# A minibinder against Lentinula glutathione transferase

The target was glutathione transferase from Lentinula.

Target sequence: MVLKLYSHAISTSAQRVICVLAEKKIPFEIVEVDILKGENKEPAYKEMQPWGLLPVLEDDNGFRLYESRAICRYIAEKYADQGTQLIPTPTDFEARGLFEQGLAMEAGTVDPCVFAALNEKLFKPFKSGLSCDDELYTVLLKRVELVLDVYEVILGKQKYIGGDVRSIHPGRHLSPAQWVYIADPVR

Starting minibinder sequence: SNREMMKRMREAIRAFLDNPGDKKAFKALLDLYKEMKKKAEKDGDYYYPLMFLSKFIYYVELFYELR

A model of the two together, with the target as the first chain:
Amino acid sequence: MVLKLYSHAISTSAQRVICVLAEKKIPFEIVEVDILKGENKEPAYKEMQPWGLLPVLEDDNGFRLYESRAICRYIAEKYADQGTQLIPTPTDFEARGLFEQGLAMEAGTVDPCVFAALNEKLFKPFKSGLSCDDELYTVLLKRVELVLDVYEVILGKQKYIGGDVRSIHPGRHLSPAQWVYIADPVR
Amino acid sequence: SNREMMKRMREAIRAFLDNPGDKKAFKALLDLYKEMKKKAEKDGDYYYPLMFLSKFIYYVELFYELR
């Protein structure tokens, strides 16, 4: 009867899903996964999420879905008539196209760009003990700057790229950037 | 202004990357995110820069959880 979100209490990976559930006013239960004891790596958990990652959504009919972007999209579509409208209506083809464009930019450009730079600077040295490769890092930072240059251009054109400026108001439906990144890392 | 906000964002990102152990530098990123989010909610601006900054904060917080 109640949606379940398999997650860890302090996991930032679930924040996007939690925010979408809240915006849709959907009751849900968090089922704690003890990642410190490796529960996420046990065969029982991996039957739900083969990579051993968090979160996993379990719908009230037993349907399970992982990948936070897919989960948020599923919730926004299934509960389209409840709470805040988070995605454009299916027949508003231009608004849907711009929405999909933003999601594709996030998943295909922003996320890989940000991760590549932070991996070389932070994760690689921490996990492997290998020092940051300064020449590679310089290239990765130039890519970060290129993405930010593009976003500065987009920001200057916001009312043309994101659709009607009034339609981007947070209380009606969210732009692609809002929808994917409404999670607040600090409250 | 939008241009000034983008400049502040670039400066905050660079300051953090130059010294990633500095909690003050990370706090500055979080404070800027909150400020931009409030402006986006009020004025409808900044949503693509928020996408970038949110992803950046997400990975930094993940790194802190792993340490």

Every structure and binding effect described here was a computational prediction, not a measurement.

## Helices 1 and 3 along the target

The first step was D45R/L62Q, both in binder helix 3. D45 had grazed target L155 and Q158, and L62 had rested against target F123. The model expected binding to rise, and this design became the baseline. R45 lay against target I154, L155 and K159 and hydrogen-bonded to the backbone of L155 and K157, while Q62 only brushed target T12 and F123. Arginine's reach and ability to donate hydrogen bonds, which aspartate lacks, probably suited this site, although neither replacement was tested alone.

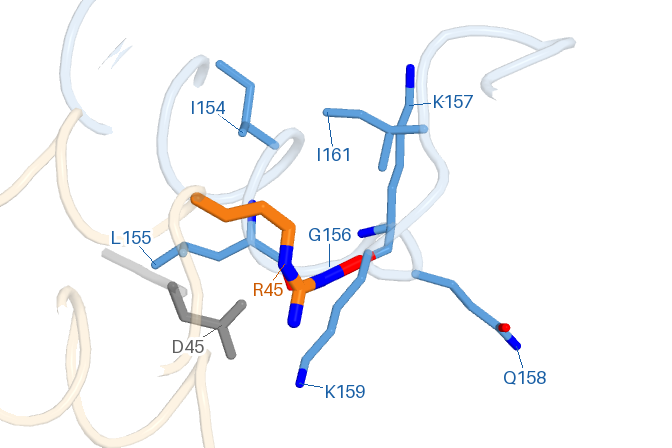
D45R beside target I154, L155, K157 and K159, with the old binder laid onto the new pose, the old side chain gray, the new one orange and target residues blue. Each close-up shows one of several predicted models, with close polar atoms joined by dashes; the discussion ignores those that don't recur across predictions.

Next came R10T/I57T. In helix 1, R10 had formed salt bridges with target E145, D149 and E152 and contacted L148; I57, in helix 3, had no steady partner. The variant was predicted to associate far less readily than the baseline and was dropped. T10 touched only target L148, and T57 remained unengaged. A short, neutral side chain presumably could not complement the acidic patch.

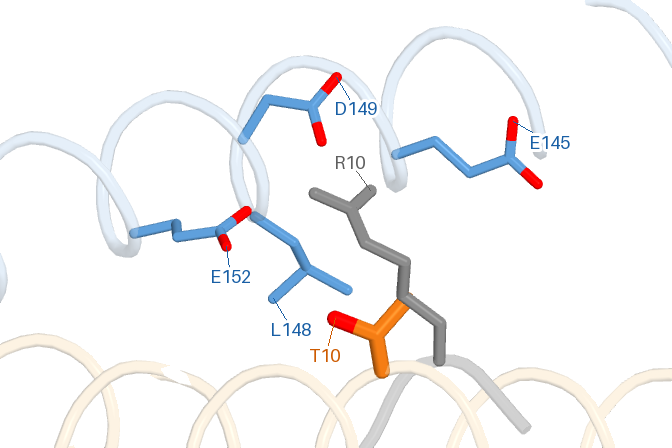
R10T beside target E145, L148, D149 and E152.

## The contact face of helix 3

In Y48H/Y58S, two binder tyrosines were replaced: Y48 had contacted target M105, Y151 and I154, and Y58 had met target T12 and P185. Computed binding went up, and both replacements joined the baseline. H48 kept target Y151 and I154 and exchanged M105 for W179. S58 made only light contact, while binder Q62 gained a hydrogen bond to the backbone of target I10. Smaller side chains may have let the helix settle more comfortably, though their contributions were not separated.

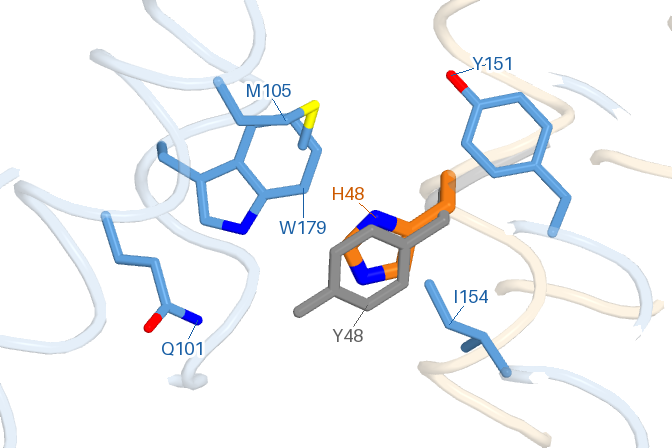
Y48H among target M105, Y151, I154 and W179.

P49A/K55T followed. P49 had leaned on target Y151; K55 had formed salt bridges with target E106 and D111 while lying near the like charges of target R16 and R69. The model suggested that the pair hindered recognition, so the baseline stood. A49 scarcely reached target Y151, and T55 met target V114 without the salt bridges. Either looser packing or lost charge pairing could have been responsible.

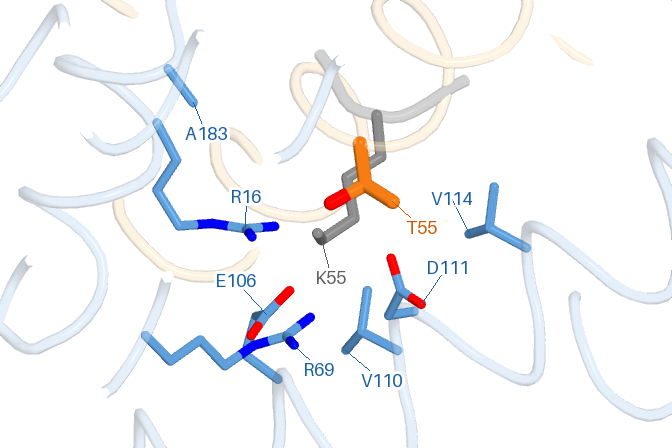
K55T with target R16, R69, E106, D111 and V114.

The step R3K/Y47A altered R3 of helix 1, which had grazed target E152, and Y47, which had rested on target A177. On this prediction, binding would have been about the same, and neither replacement was kept. K3 behaved like the arginine, and A47 brushed target A177 and V180. The tyrosine ring apparently contributed little.

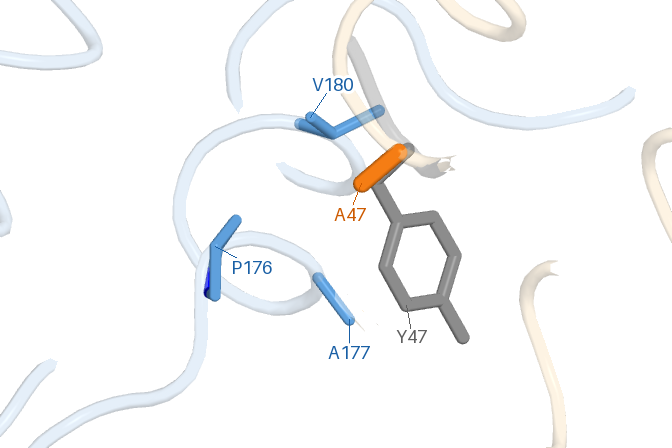
Y47A near target P176, A177 and V180.

In S58G/E61R, the serine had lightly touched target T12, P185 and V186, whereas the glutamate had no lasting contact. Binding was expected to fall, and the pair was set aside. Both new residues only skimmed the target, and binder Q62 lost its packing against target T12 and F123. Glycine's flexibility may have loosened this part of the helix, with no new salt bridge from arginine to compensate.

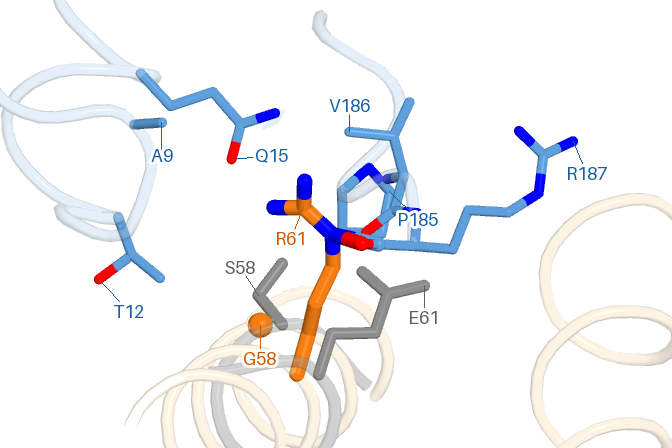
S58G/E61R near target T12, P185 and V186.

R45I/M51T replaced the arginine bonded to the backbone of target L155 and K157, and a methionine nestled among target M105, E106, V110 and W179. The modelled variant associated less readily than the baseline and was not retained. I45 found no steady partner, and T51 kept only target E106. The likely reasons were that isoleucine's side chain offered no hydrogen bonds and threonine was too short to fill methionine's place.

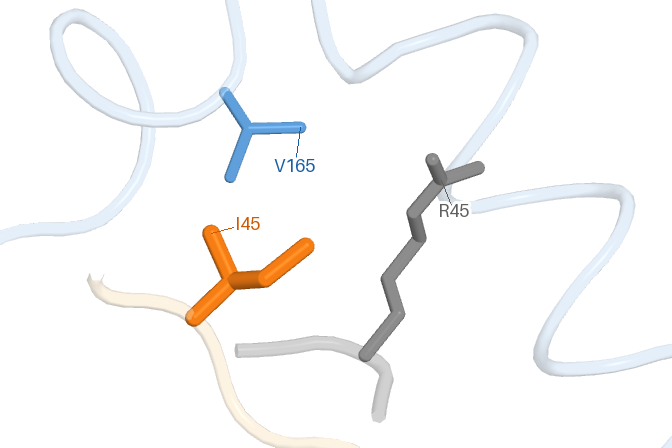
R45I with target V165, the old binder laid onto the new pose.

## Helix 2 and the neighboring helices

The next step, R14E/Y33W, changed R14 in helix 1, in faint contact with target E145, and Y33 in helix 2, which had lain against target R187. Predicted binding dropped far below the baseline, and both were discarded. Neither new residue held a target contact, and the binder shifted position. Glutamate may have been repelled by the acidic patch, or the larger ring may have fitted poorly.

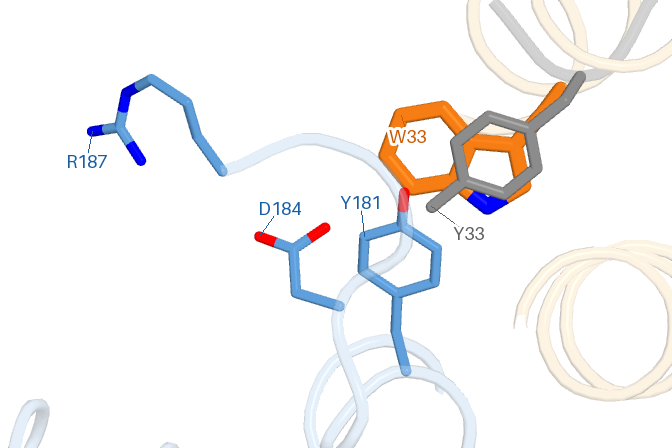
Y33W near target Y181, D184 and R187.

H48I/S54R lay in helix 3, where H48 had touched target Y151, I154 and W179, and S54 had hydrogen-bonded to target D184. The model indicated greatly hindered recognition, leaving the baseline unchanged. I48 lost target W179, while R54 pressed against target D184 without a hydrogen bond or salt bridge. A flat ring probably suited position 48, and arginine may have been too long to pair with an aspartate already within serine's reach.

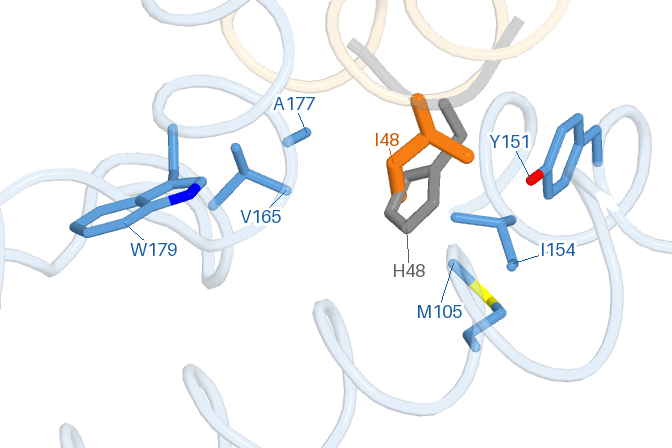
H48I among target M105, Y151, I154 and W179.

P49M/I57A exchanged the proline beside target Y151 and an isoleucine without a stable target contact. The prediction was for much weaker binding, and the pair was dropped. M49 still met target Y151, and A57 grazed target V186, so the contacts did not explain the loss. The binder's own shape or internal packing may have suffered.

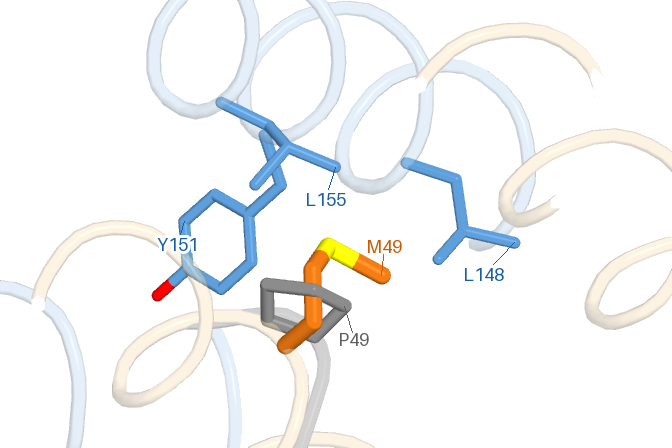
P49M beside target L148, Y151 and L155.

In Y33M/V60P, the helix 2 tyrosine had contacted target R187 and the helix 3 valine had contacted target L118. The model expected binding to fall sharply, and the baseline stayed. The binder could no longer be placed reliably, so no new contacts could be assigned. Proline, lacking a backbone amide hydrogen, plausibly disrupted helix 3 this far along its length, although Y33M could have contributed.

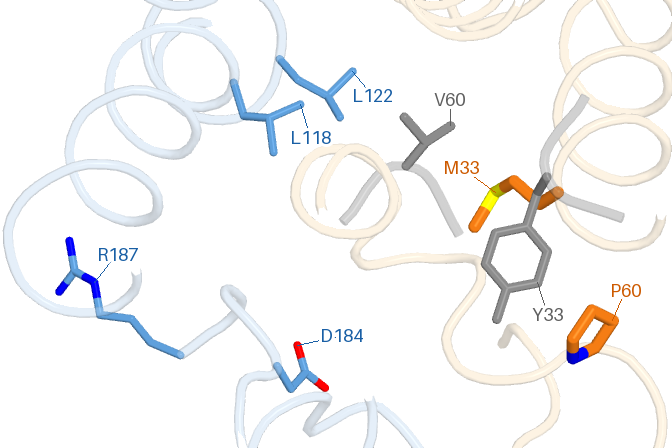
Y33M/V60P with target L118, L122, D184 and R187.

## The surfaces around target Y151 and E106

M6W/M51Q replaced two binder methionines. M6, in helix 1, had lain across target L148, Y151, E152 and L155, and M51 had met target M105, E106, V110 and W179. The variant was computed to associate far less readily and was rejected. W6 kept the same partners, but Q51 left its site and merely brushed target V180, Y181 and D184. Binder N2 and R45 lost their hydrogen bonds to the backbone of target L155. A polar amide probably suited the largely nonpolar site poorly, and tryptophan's bulk may have displaced its neighbors.

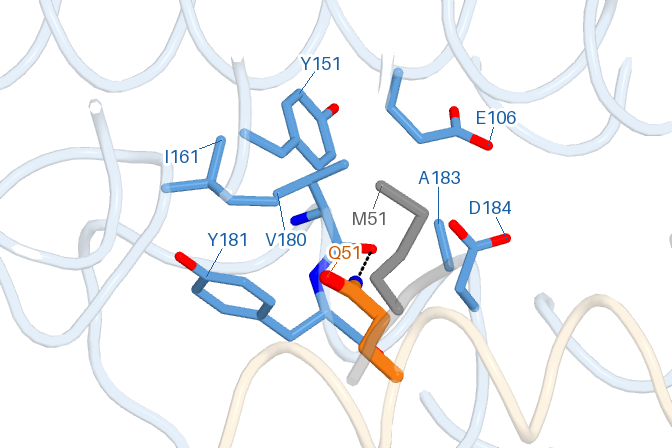
M51Q with target E106, V180, Y181 and D184.

G44P/P49V altered the start of helix 3, where G44 had no steady partner and P49 had touched target Y151. Modelled binding went down, and neither replacement was carried forward. P44 grazed target H173 and L174, while V49 met target L155 instead of Y151. Every variant lacking P49 had fared worse, suggesting that this proline helped shape the helix, though each carried a second replacement.

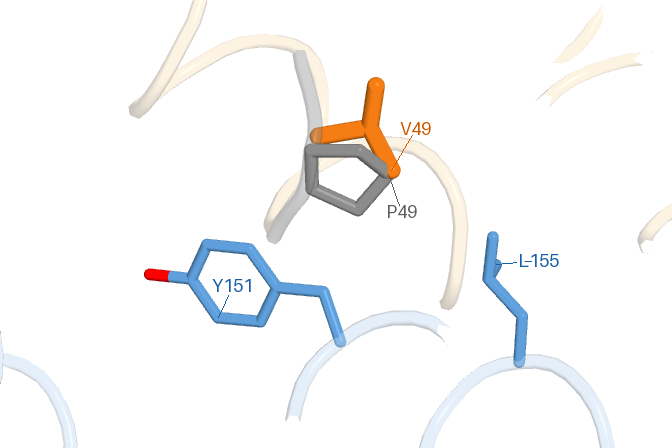
P49V beside target Y151 and L155.

K55T/R67Q combined replacement of the lysine paired with target E106 and D111 and of the terminal arginine, which had rested on target F126. The model suggested that recognition was essentially unaffected, and the baseline was retained. T55 again met target V114, Q67 scarcely reached target F126, and binder K37 gained a salt bridge to target D184. Lysine's attractions may have been offset by repulsion from target R16 and R69. This pointed to P49A as the likelier cause of the earlier P49A/K55T loss.

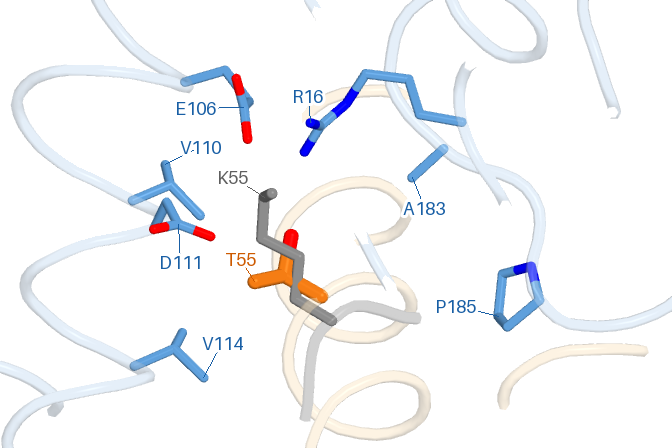
K55T with target R16, E106, D111 and V114.

R3A/M6K lay in helix 1, where R3 had brushed target E152 and M6 had covered target L148, Y151, E152 and L155. On this prediction, binding would have been much weaker, so the pair was discarded. A3 had no lasting contact. K6 formed a salt bridge with target D149 and still touched E152, but lost both leucines and the tyrosine. The new charge pair apparently could not make up for that nonpolar packing.

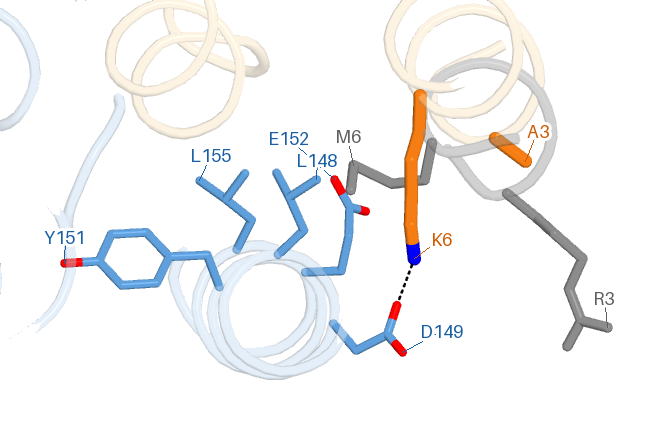
R3A/M6K near target L148, D149, Y151, E152 and L155.

## The helix ends and the rim of the site

In L17Q/I57L, the helix 1 leucine had hydrogen-bonded through its backbone to target K121, and I57 had no regular partner. Binding was expected to fall steeply, and the baseline stood. Q17 contacted target L118 and hydrogen-bonded to Y137, while L57 grazed target P176. These contacts did not account for the result. All the variants at position 57 had fared far worse, hinting at a role within the binder, but none isolated it.

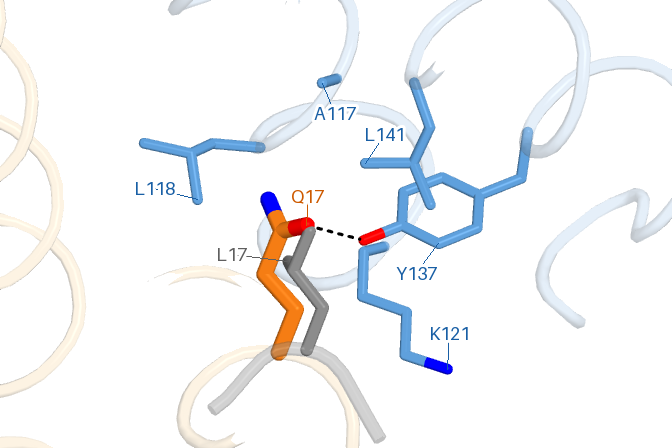
L17Q near target L118, K121 and Y137.

R10A/E65F replaced the arginine paired with target E145, D149 and E152, and a helix 3 glutamate that had touched target I10. The variant was predicted to associate far less readily and was not kept. A10 lost contact, F65 spread across target H8, I10, I35 and L36, and the binder shifted. As with R10T, losing the salt bridges was the likely cause, and the added aromatic packing did not appear to compensate.

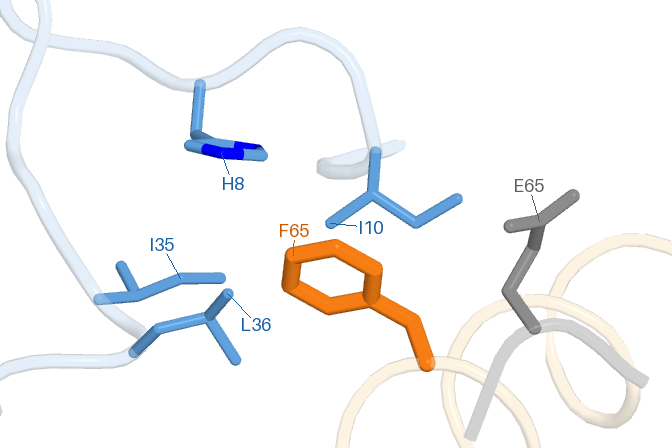
E65F among target H8, I10, I35 and L36.

R45N/R67L changed the arginine bonded to the backbone of target L155 and K157 and the one resting on target F126. Computed binding stayed about level, and the baseline remained. N45 touched target I154 and hydrogen-bonded to its backbone, while L67 kept target F126. Compared with aspartate and isoleucine, this suggested that position 45 benefited from a hydrogen-bond donor, charged or not.

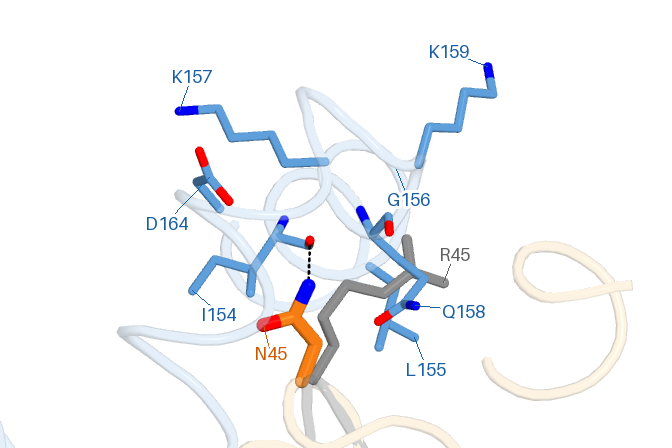
R45N beside target I154, L155, K157 and K159.

## The interface as a whole

The best design carried D45R/Y48H/Y58S/L62Q. It was predicted to bind far better than the starting design, with a confidently modelled interface.

Final sequence: SNREMMKRMREAIRAFLDNPGDKKAFKALLDLYKEMKKKAEKDGRYYHPLMFLSKFISYVEQFYELR

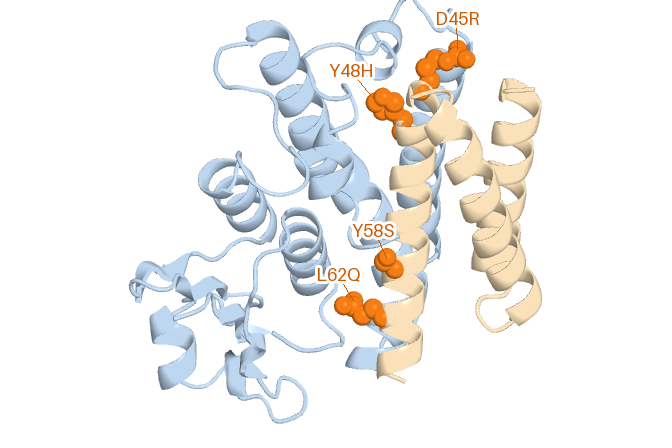
The whole final complex, with the target pale blue, the binder pale orange and side chains that differ from the start shown as orange spheres.

Because replacements came in pairs, preferences at single positions remained inferences. In binder helix 1, the predictions favored arginine at 10, facing target E145, D149 and E152, and a flexible nonpolar residue at 6, against target L148, Y151 and L155. In helix 3, they favored a hydrogen-bond donor at 45, histidine at 48, proline at 49, methionine at 51, small polar serines at 54 and 58, and glutamine at 62. Binder F52, F56, Y59 and F63 covered a hydrophobic surface including target V114, L118, L122 and F123, but were never varied. Binder positions 3, 47, 55 and 67 appeared tolerant.

The predictions disfavored removing the binder's charge at 10, placing polar residues at 6 or 51, and putting proline or glycine well inside helix 3. Replacing binder L17, Y33 or I57 also accompanied large predicted losses. Overall, they favored keeping the charge pairing, nonpolar packing and helix shape over gaining new contacts at the rim.